User: The target is the Ribonuclease P protein component from Halorhodospira, with this sequence: MSADERFPRGARLLRRREFEGVLRAPEWRTANRYFRVSARQNQCGRPRLGLAVPKRVLRLAIQRHRVKRIIRESFRVRQGGLPDHDFVVGVRGAVAEADNATLFSALEELWAHARGRPCDGS
The binder is an antibody Fv, and its starting heavy (H:) and light (L:) chains are: VH: EVQLVESGAEVKKPGSSVKVSCMASGGSFRGYLYSWVRQAPGQGLEWMGGIDTGLGRANYAQKFQGRVTITADASTSTVYMELSSLRSEDTAVYYCARINWIVVDDNTVSVIDVWGQGTTVTVSS VL: QSALTQPASLSGSPGQSITISCSGSSSKDIDWDEVSWYQQHPGKAPKLIIYDVDKRPSGVSDRLSGSKSGTTASLTISGLQAEDEADYYCSSEASDGGYVFGGGTKLTVL

Structure prediction before any mutation:
């Protein structure tokens, strides 16, 4: 039984090269008070997610775990409407003091922006 | 290698408006944040505001709320800053600046990686 | 009235080391882990010299180094040369997405 059946391996940016490629050569970027998003069209036939939640921004492991969970859940719920892009979601320091509803609303704003972007093929 | 090319110097009367343009040339325009930073003669750098070209949203320093408008036109790869109700203390060099996100140890940090050459705006009667 | 305070001027002799401070007054709106430094020669646009507290862009001399302690960031220039005579600005992205610059330090090489 595959460990990835709940969050398919194809939905994750598994390799550092893939992660860094999106950040160095995005097709678009956007940010709000809480999150930064870099995105690039992929050839994988679905949206994929990478997370940039470093110790420098969120010093406590419980803080990082909470924010990673919120980002993953938001993406999971919205992925059906997202273009076939690789999305790297980074965090800003303000996330530490924001409640979950605020963080989910902030992510919704960014996903709504992403839904308006065409995926220009292969 | 992107370059930010700003419009030419302006001489304006008090109470009027000025609109400065900044064209991204030789590189990507979309997916970047752009800021306007001014510098009065003999003074330091002062952030005025910026625009997220992905969302089309501008953000302004409180000092300039209500007087500054920042817009972008993706079809011409150009960002604009318009400052209204000009006063003599608005005499300054106005820089456009591109904000980039750099990967450092699985982190992204925000920097101004490209500056325009600056546009001198002189406000005199 | 910057949230980031720098000395207005400093001077040094060729070959000396000099340190420019950038400090805050306990504001929580400044991300001290992302402080950048900019160098500006007269009549020119600023140039990024330090980012992420202590990182140098490609092409910037290793004589320039950055550090921080608490709510103070520092730029150190070793082996001072005439070309180091310039204005220096610290900067950080505020938690609300805006940018803050220090008041600037005029460095004179005598």
Every effect discussed here rests on how a structure prediction model rates the interface, so structures and outcomes alike are computed, not measured. Numbering runs sequentially along each chain. Step one is W to Y at position H:101, in CDR-H3. Relative to the running best, which is the starting design, is this variant a tighter or a looser binder of the target?

Expert: In the starting design, W101 lies against the target's R29, T30, A31, R36 and V37. The prediction for Y101 is looser, by a plain margin, so the starting design stays the running best. The model finds no reliable placement for Y101, so its new contacts can't be described. A likely reason is size: tyrosine is smaller than tryptophan and offers less nonpolar surface to a patch this broad.

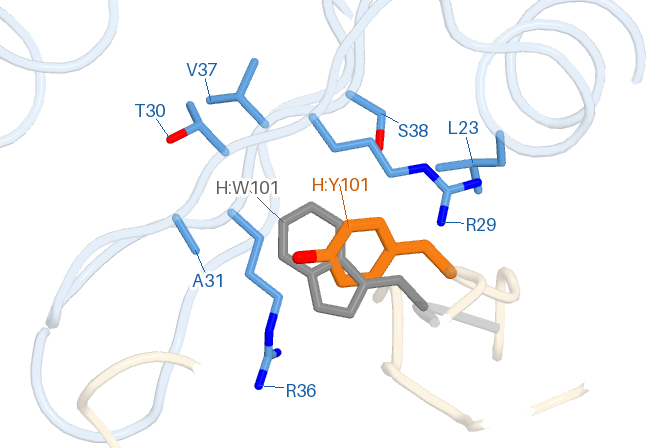
Close-up of W to Y at H:101, with the old side chain in gray, the new one in orange and target residues including R29, A31 and R36 in blue. These views use one predicted model apiece and draw its polar contacts as dashes; the text counts only contacts that most of the models share.

User: Step two makes two edits in CDR-H3 together: V to K at position H:103 and N to H at position H:107. What's their likely effect?

Expert: V103 sits on the target's L23, and N107 on its P54. The pair is likely a loss in binding, a plain one, and neither edit is kept. Neither new side chain is placed with confidence. One inference is that K103 brings a positive charge to a greasy spot on a target already rich in arginine. The two edits came together, though, so the share of each is unknown.

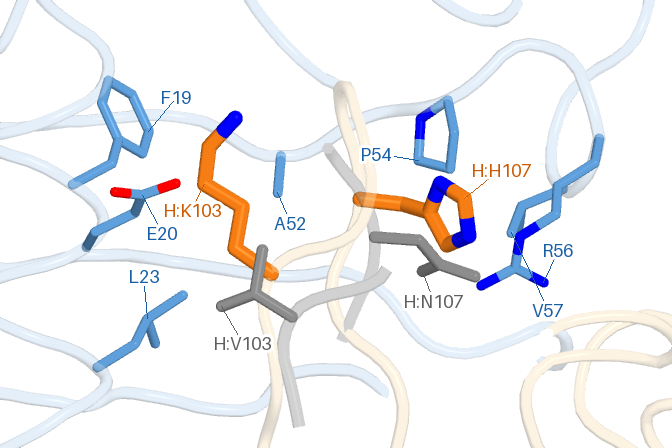
Close-up of V to K at H:103 and N to H at H:107, with target residues including L23, P54 and R56.

User: Step three returns to the same CDR-H3 position with V to L at H:103. Predict the outcome for complex formation with the target.

Expert: The old V103 touches only L23. With L103, complex formation is predicted to be favoured, plainly so, and this design becomes the running best. L103 now contacts R16, F19 and L23, and its backbone hydrogen-bonds to R16. Leucine is larger than valine and just as nonpolar, which probably lets it cover more of this greasy patch. Elsewhere, the backbones of H:W101 and L:S95 gain hydrogen bonds to R29 and R92.

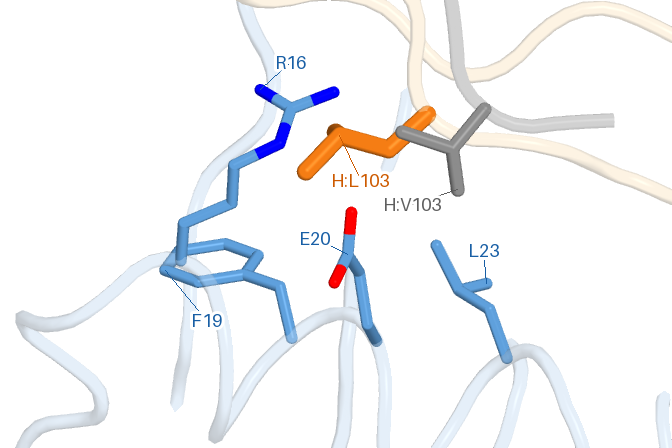
Close-up of V to L at H:103, with target residues R16, F19, E20 and L23.

User: Step four is D to N at position H:52, in CDR-H2. Is that variant tighter or looser than the running best?

Expert: D52 makes only slight contact with the target's R29 and T30. The prediction is neither: affinity about matches the running best, which stays as it was. N52 does form a hydrogen bond to the backbone of R29, while H:L55 loses its contact with R117. Perhaps the new bond makes up for the lost negative charge, but that is a guess.

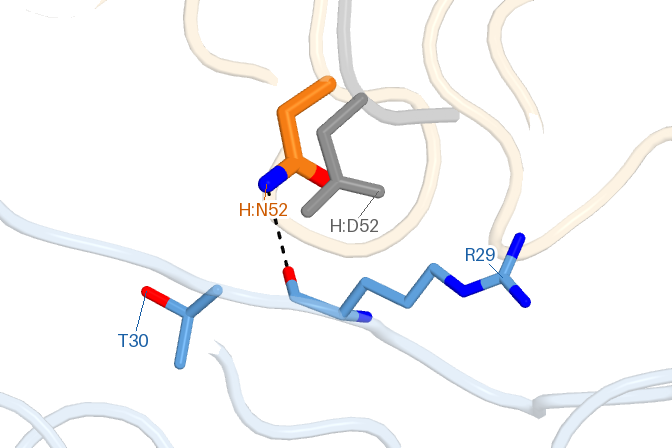
Close-up of D to N at H:52, with target residues R29 and T30.

User: Step five combines three edits: L to D at position H:33 in CDR-H1, G to S at position H:54 in CDR-H2, and T to V at position H:108 in CDR-H3. What's the likely effect?

Expert: Beforehand, L33 has no steady contact with the target, G54 hydrogen-bonds to R117 through its backbone, and T108 rests on L23 with a backbone hydrogen bond to R36. Together the edits are likely a gain in binding, a plain one, and all three are carried forward. S54 keeps the R117 bond, adds one from its side chain to the backbone of R29, and touches W28. D33 just grazes R29, and V108 keeps T108's contacts. The hydroxyl that serine adds, and glycine lacks, is a plausible contributor, but no variant separates the three. There are losses too: H:R57 lets go of H113, and H:L55 of R117.

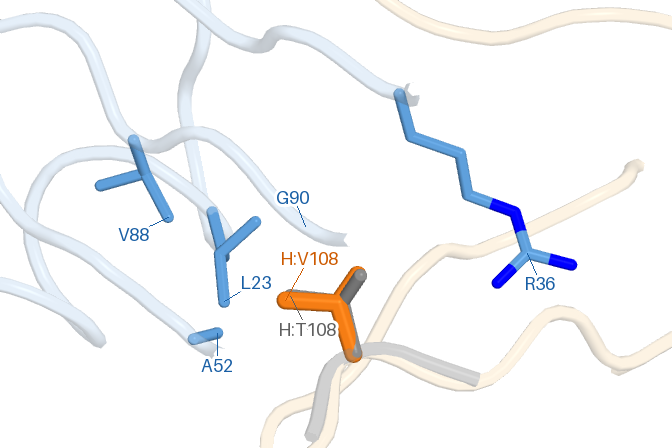
Close-up of T to V at H:108, with target residues including L23, R36 and G90.

User: Step six is Y to W at position H:32, in CDR-H1. Predict its outcome for complex formation.

Expert: Y32's side chain hydrogen-bonds to the backbone of the target's R24. With W32, complex formation is predicted to be favoured, again plainly, and the edit joins the running best. The hydrogen bond is gone, but W32 now lies against R24, P26 and R29. The likely reason is tryptophan's larger aromatic surface, which suits a proline and the long side chains of arginines. The gain comes even though H:L103 loses its contact with L23 and H:S54 its backbone bond to R117.

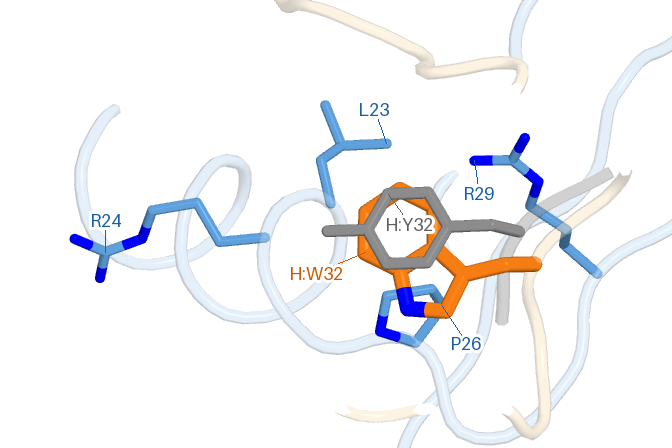
Close-up of Y to W at H:32, with target residues L23, R24, P26 and R29.

User: Step seven pairs S to Y at position H:54, in CDR-H2, with L to I at position H:103, in CDR-H3. Tighter or looser than the running best?

Expert: S54 touches W28 and hydrogen-bonds to the backbone of R29. L103 touches R16 and F19, with a backbone hydrogen bond to R16. The prediction is looser, by a large margin, and both edits are dropped. Y54 keeps W28 but trades the R29 bond for contacts with H113, and I103 gives up R16 for F19, E20 and L23. H:R57 also loses its bond to T30. Tyrosine is much bulkier than serine and may disturb its surroundings, though the blame can't be divided between the edits.

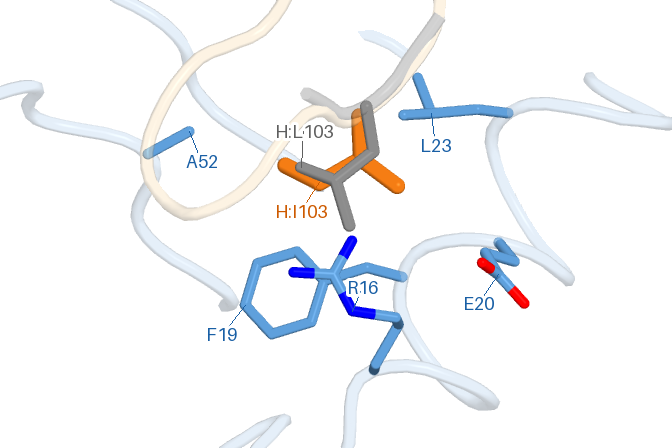
Close-up of L to I at H:103, with target residues including R16, F19 and L23.

User: Step eight makes three edits: G to Y at position H:31 in CDR-H1, R to K at position H:57 in CDR-H2, and D to A at position L:33 in CDR-L1. What's the likely effect?

Expert: G31 brushes the target's P26, E27, W28 and R29. R57 hydrogen-bonds to T30 and to the backbone of A31, and L:D33 lies against R56. The set is likely a loss in binding, and a large one, so the running best is unchanged. Y31 settles on E27, K57 holds nothing steadily, and A33 only skims R56 and V57. One inference is that alanine gives up a negative charge that suited R56. Which edit costs most can't be told.

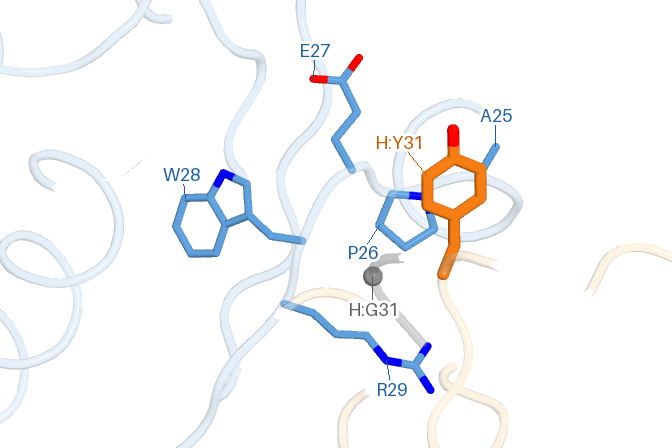
Close-up of G to Y at H:31, with target residues including P26, E27 and W28.

User: Step nine also has three: W to D at position H:32 in CDR-H1, N to W at position H:107 in CDR-H3, and E to D at position L:93 in CDR-L3. Predict the outcome for complex formation.

Expert: W32 covers R24, P26 and R29, N107 touches P54, and L:E93 forms salt bridges with R36 and R92. Complex formation is predicted to be strongly disfavoured, and none of the edits is kept. The model places none of the new side chains reliably. Aspartate at L:93 keeps the charge but is shorter than glutamate, so it may not reach both arginines. That is only one candidate among three.

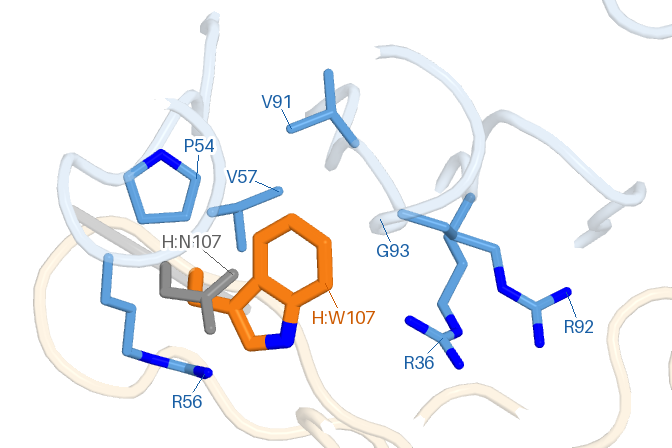
Close-up of N to W at H:107, with target residues including P54, R56 and R92.

User: Step ten tries D to N at position H:52 again, now in the updated running best. Is it tighter or looser?

Expert: Here D52 has a firmer role than before, touching T30 and hydrogen-bonding to it. The prediction is still neither: affinity stays about level, and D52 remains. N52 bonds to the backbone of R29 instead. H:S54 regains its backbone bond to R117, while H:R57 loses its bond to T30. Both side chains are polar and similar in size, so one hydrogen bond probably stands in for another.

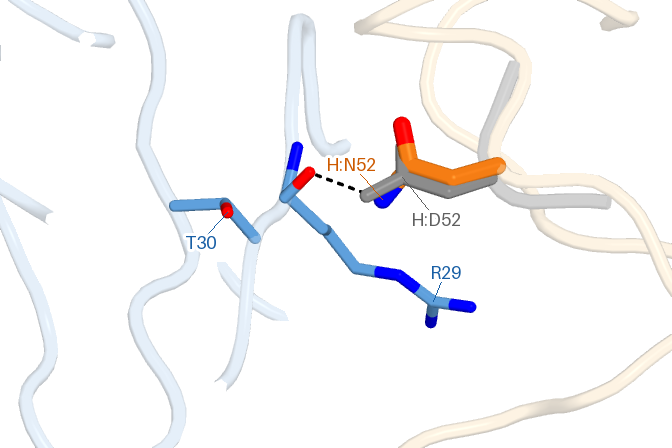
Close-up of D to N at H:52 in the updated design, with target residues R29 and T30.

User: Step eleven is A to L at position L:94, in CDR-L3. What's the likely effect?

Expert: A94 holds the target's R92 through a backbone hydrogen bond. Likely no real change, so the running best stands. L94 makes the same backbone bond, and its larger side chain finds no target partner. That fits a position where the backbone does the work.

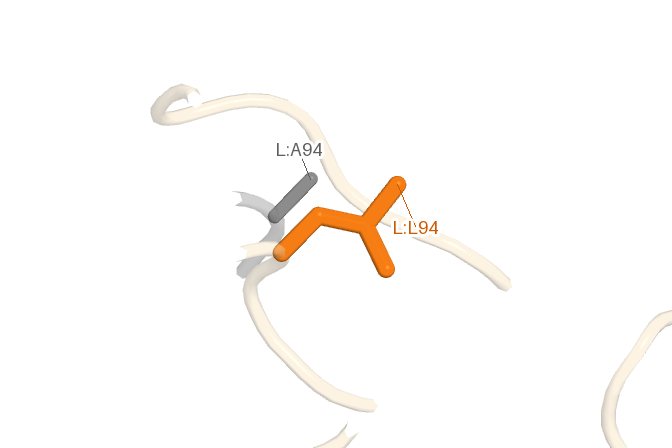
Close-up of A to L at L:94, where no target residue is close enough to be drawn.

User: Step twelve combines N to K at position H:100 and L to A at position H:103, both in CDR-H3, with G to A at position L:97, in CDR-L3. Predict the outcome.

Expert: N100 makes slight contact with L23 and R29, L103 holds R16 and F19, and L:G97 grazes R92. Complex formation is predicted to be disfavoured by a wide margin, and all three edits are dropped. No new side chain gets a trustworthy position. A103 is probably too small to cover what leucine covered, but the other two edits may share the blame.

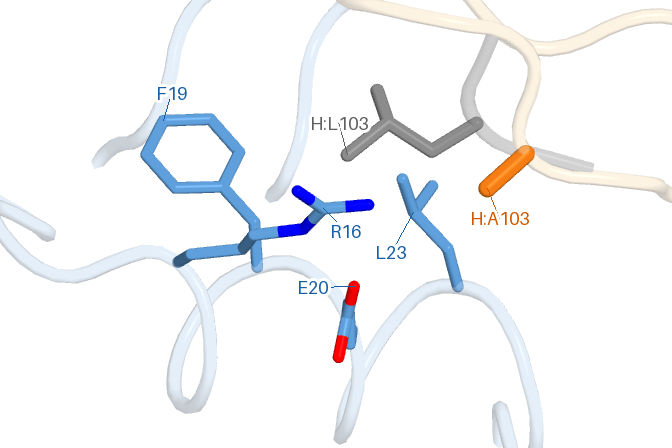
Close-up of L to A at H:103, with target residues R16, F19, E20 and L23.

User: Step thirteen pairs N to S at position H:107, in CDR-H3, with G to L at position L:97, in CDR-L3. Tighter or looser than the running best?

Expert: N107 touches P54, and L:G97 barely meets R92. The prediction is tighter, by a plain margin, and both edits are carried forward. S107 stays on P54 and adds a hydrogen bond to R56, while L97 now covers A31, N32 and R92. Leucine's nonpolar side chain likely fills space that glycine left empty. The edits were not tried apart, so the credit is shared.

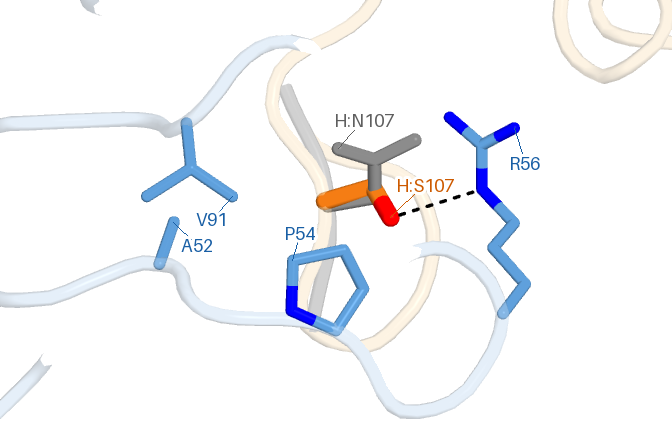
Close-up of N to S at H:107, with target residues A52, P54, R56 and V91.

User: Step fourteen makes three edits: D to G at position H:52 in CDR-H2, S to F at position H:110 in CDR-H3, and E to N at position L:93 in CDR-L3. What's the likely effect?

Expert: D52 touches and hydrogen-bonds to T30, S110 skims R36, and L:E93 bridges R36 and R92. Likely a loss in binding, a large one, and the running best stays. The new side chains have no dependable placement. Asparagine carries no charge, so the salt bridges to both arginines must go, which is a reasonable suspect but not an isolated one.

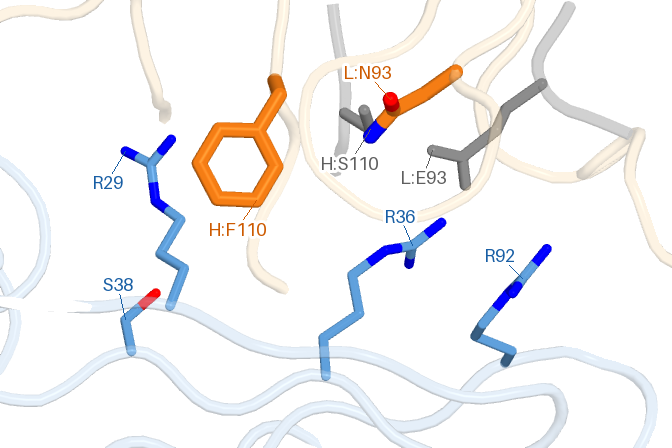
Close-up of S to F at H:110 and E to N at L:93, with target residues R29, R36, S38 and R92.

User: Step fifteen is S to P at position H:110, in CDR-H3. Predict its outcome for complex formation.

Expert: S110 only skims the target's R36. The edit is predicted to leave complex formation essentially unaffected, so S110 stays. P110 does sit more fully against R36, yet that brings no visible benefit, and the contacts don't show why.

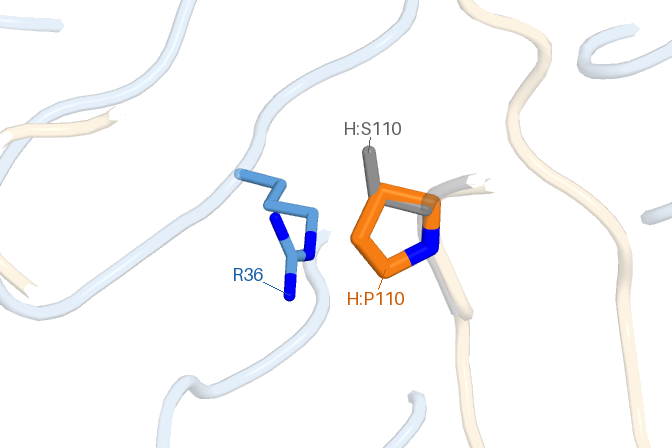
Close-up of S to P at H:110, with target residue R36.

User: Step sixteen is W to Q at position H:32, in CDR-H1. Tighter or looser?

Expert: W32 lies against P26 and R29. The prediction is neither: affinity is about the same, and W32 is retained. Q32 merely grazes R24, P26 and R29, while the backbone of H:D105 gains a hydrogen bond to R16, which may offset the lost surface. So tryptophan improves on tyrosine in step six, but an aromatic residue doesn't look essential here.

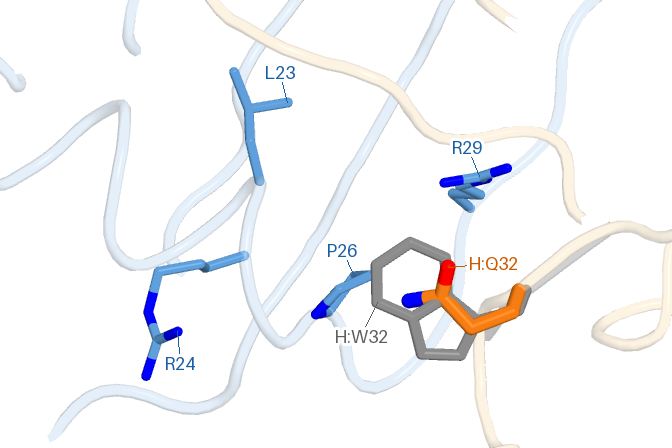
Close-up of W to Q at H:32, with target residues L23, R24, P26 and R29.

User: Step seventeen is S to D at position L:95, in CDR-L3. What's the likely effect?

Expert: S95 hydrogen-bonds to R92 through its backbone. Likely no real change, and the edit is not adopted. D95 keeps that bond and adds a salt bridge with R33. Opposite charges suit each other, but the contacts don't explain why this pairing adds nothing overall.

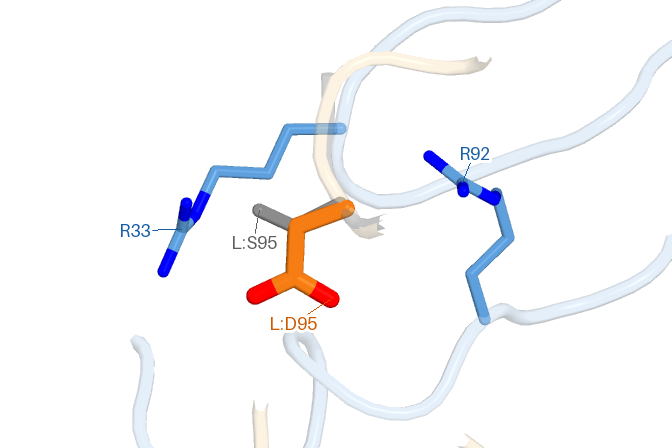
Close-up of S to D at L:95, with target residues R33 and R92.

User: Which design stands at the end, and what does this target want from a binder?

Expert: The best is the design from step thirteen, predicted to bind far better than the start. It carries W32, D33, S54, L103, S107 and V108 in the heavy chain and L97 in the light chain: VH: EVQLVESGAEVKKPGSSVKVSCMASGGSFRGWDYSWVRQAPGQGLEWMGGIDTSLGRANYAQKFQGRVTITADASTSTVYMELSSLRSEDTAVYYCARINWILVDDSVVSVIDVWGQGTTVTVSS VL: QSALTQPASLSGSPGQSITISCSGSSSKDIDWDEVSWYQQHPGKAPKLIIYDVDKRPSGVSDRLSGSKSGTTASLTISGLQAEDEADYYCSSEASDLGYVFGGGTKLTVL

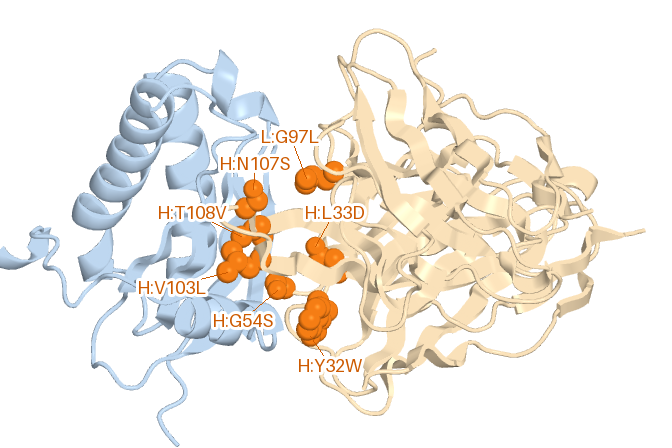
The whole final complex, with the target in pale blue, the binder in pale orange and the side chains that differ from the start as orange spheres.

The target offers a surface crowded with arginines, broken by greasy patches. In the heavy chain, the predictions favor a large aromatic at H:101, where tryptophan beats tyrosine. They favor leucine at H:103, against R16 and F19: valine does less well, and the lysine, isoleucine and alanine variants all fall short, though each came with other edits. At H:32 tryptophan beats tyrosine, but glutamine matches it. Small serines at H:54 and H:107 sit in winning combinations, while bulky replacements there appear only in losing ones.

In the light chain, acids answer the arginines. E34 pairs with R36, D52 with R56, and E93 with both R36 and R92. The first two were never varied, and both sets that changed E93 lose heavily, so keeping all three is the cautious choice. Leucine at L:97 looks useful, with its credit shared with S107.

Some positions are tolerant: H:52 accepts aspartate or asparagine, and L:94, L:95 and H:110 each take a single replacement without real change. What the predictions advise against is shrinking W101, and, less certainly, putting a positive charge at H:103 or H:100, or giving up R57 or the acid at L:33. An extra contact or salt bridge alone is no promise of a predicted gain.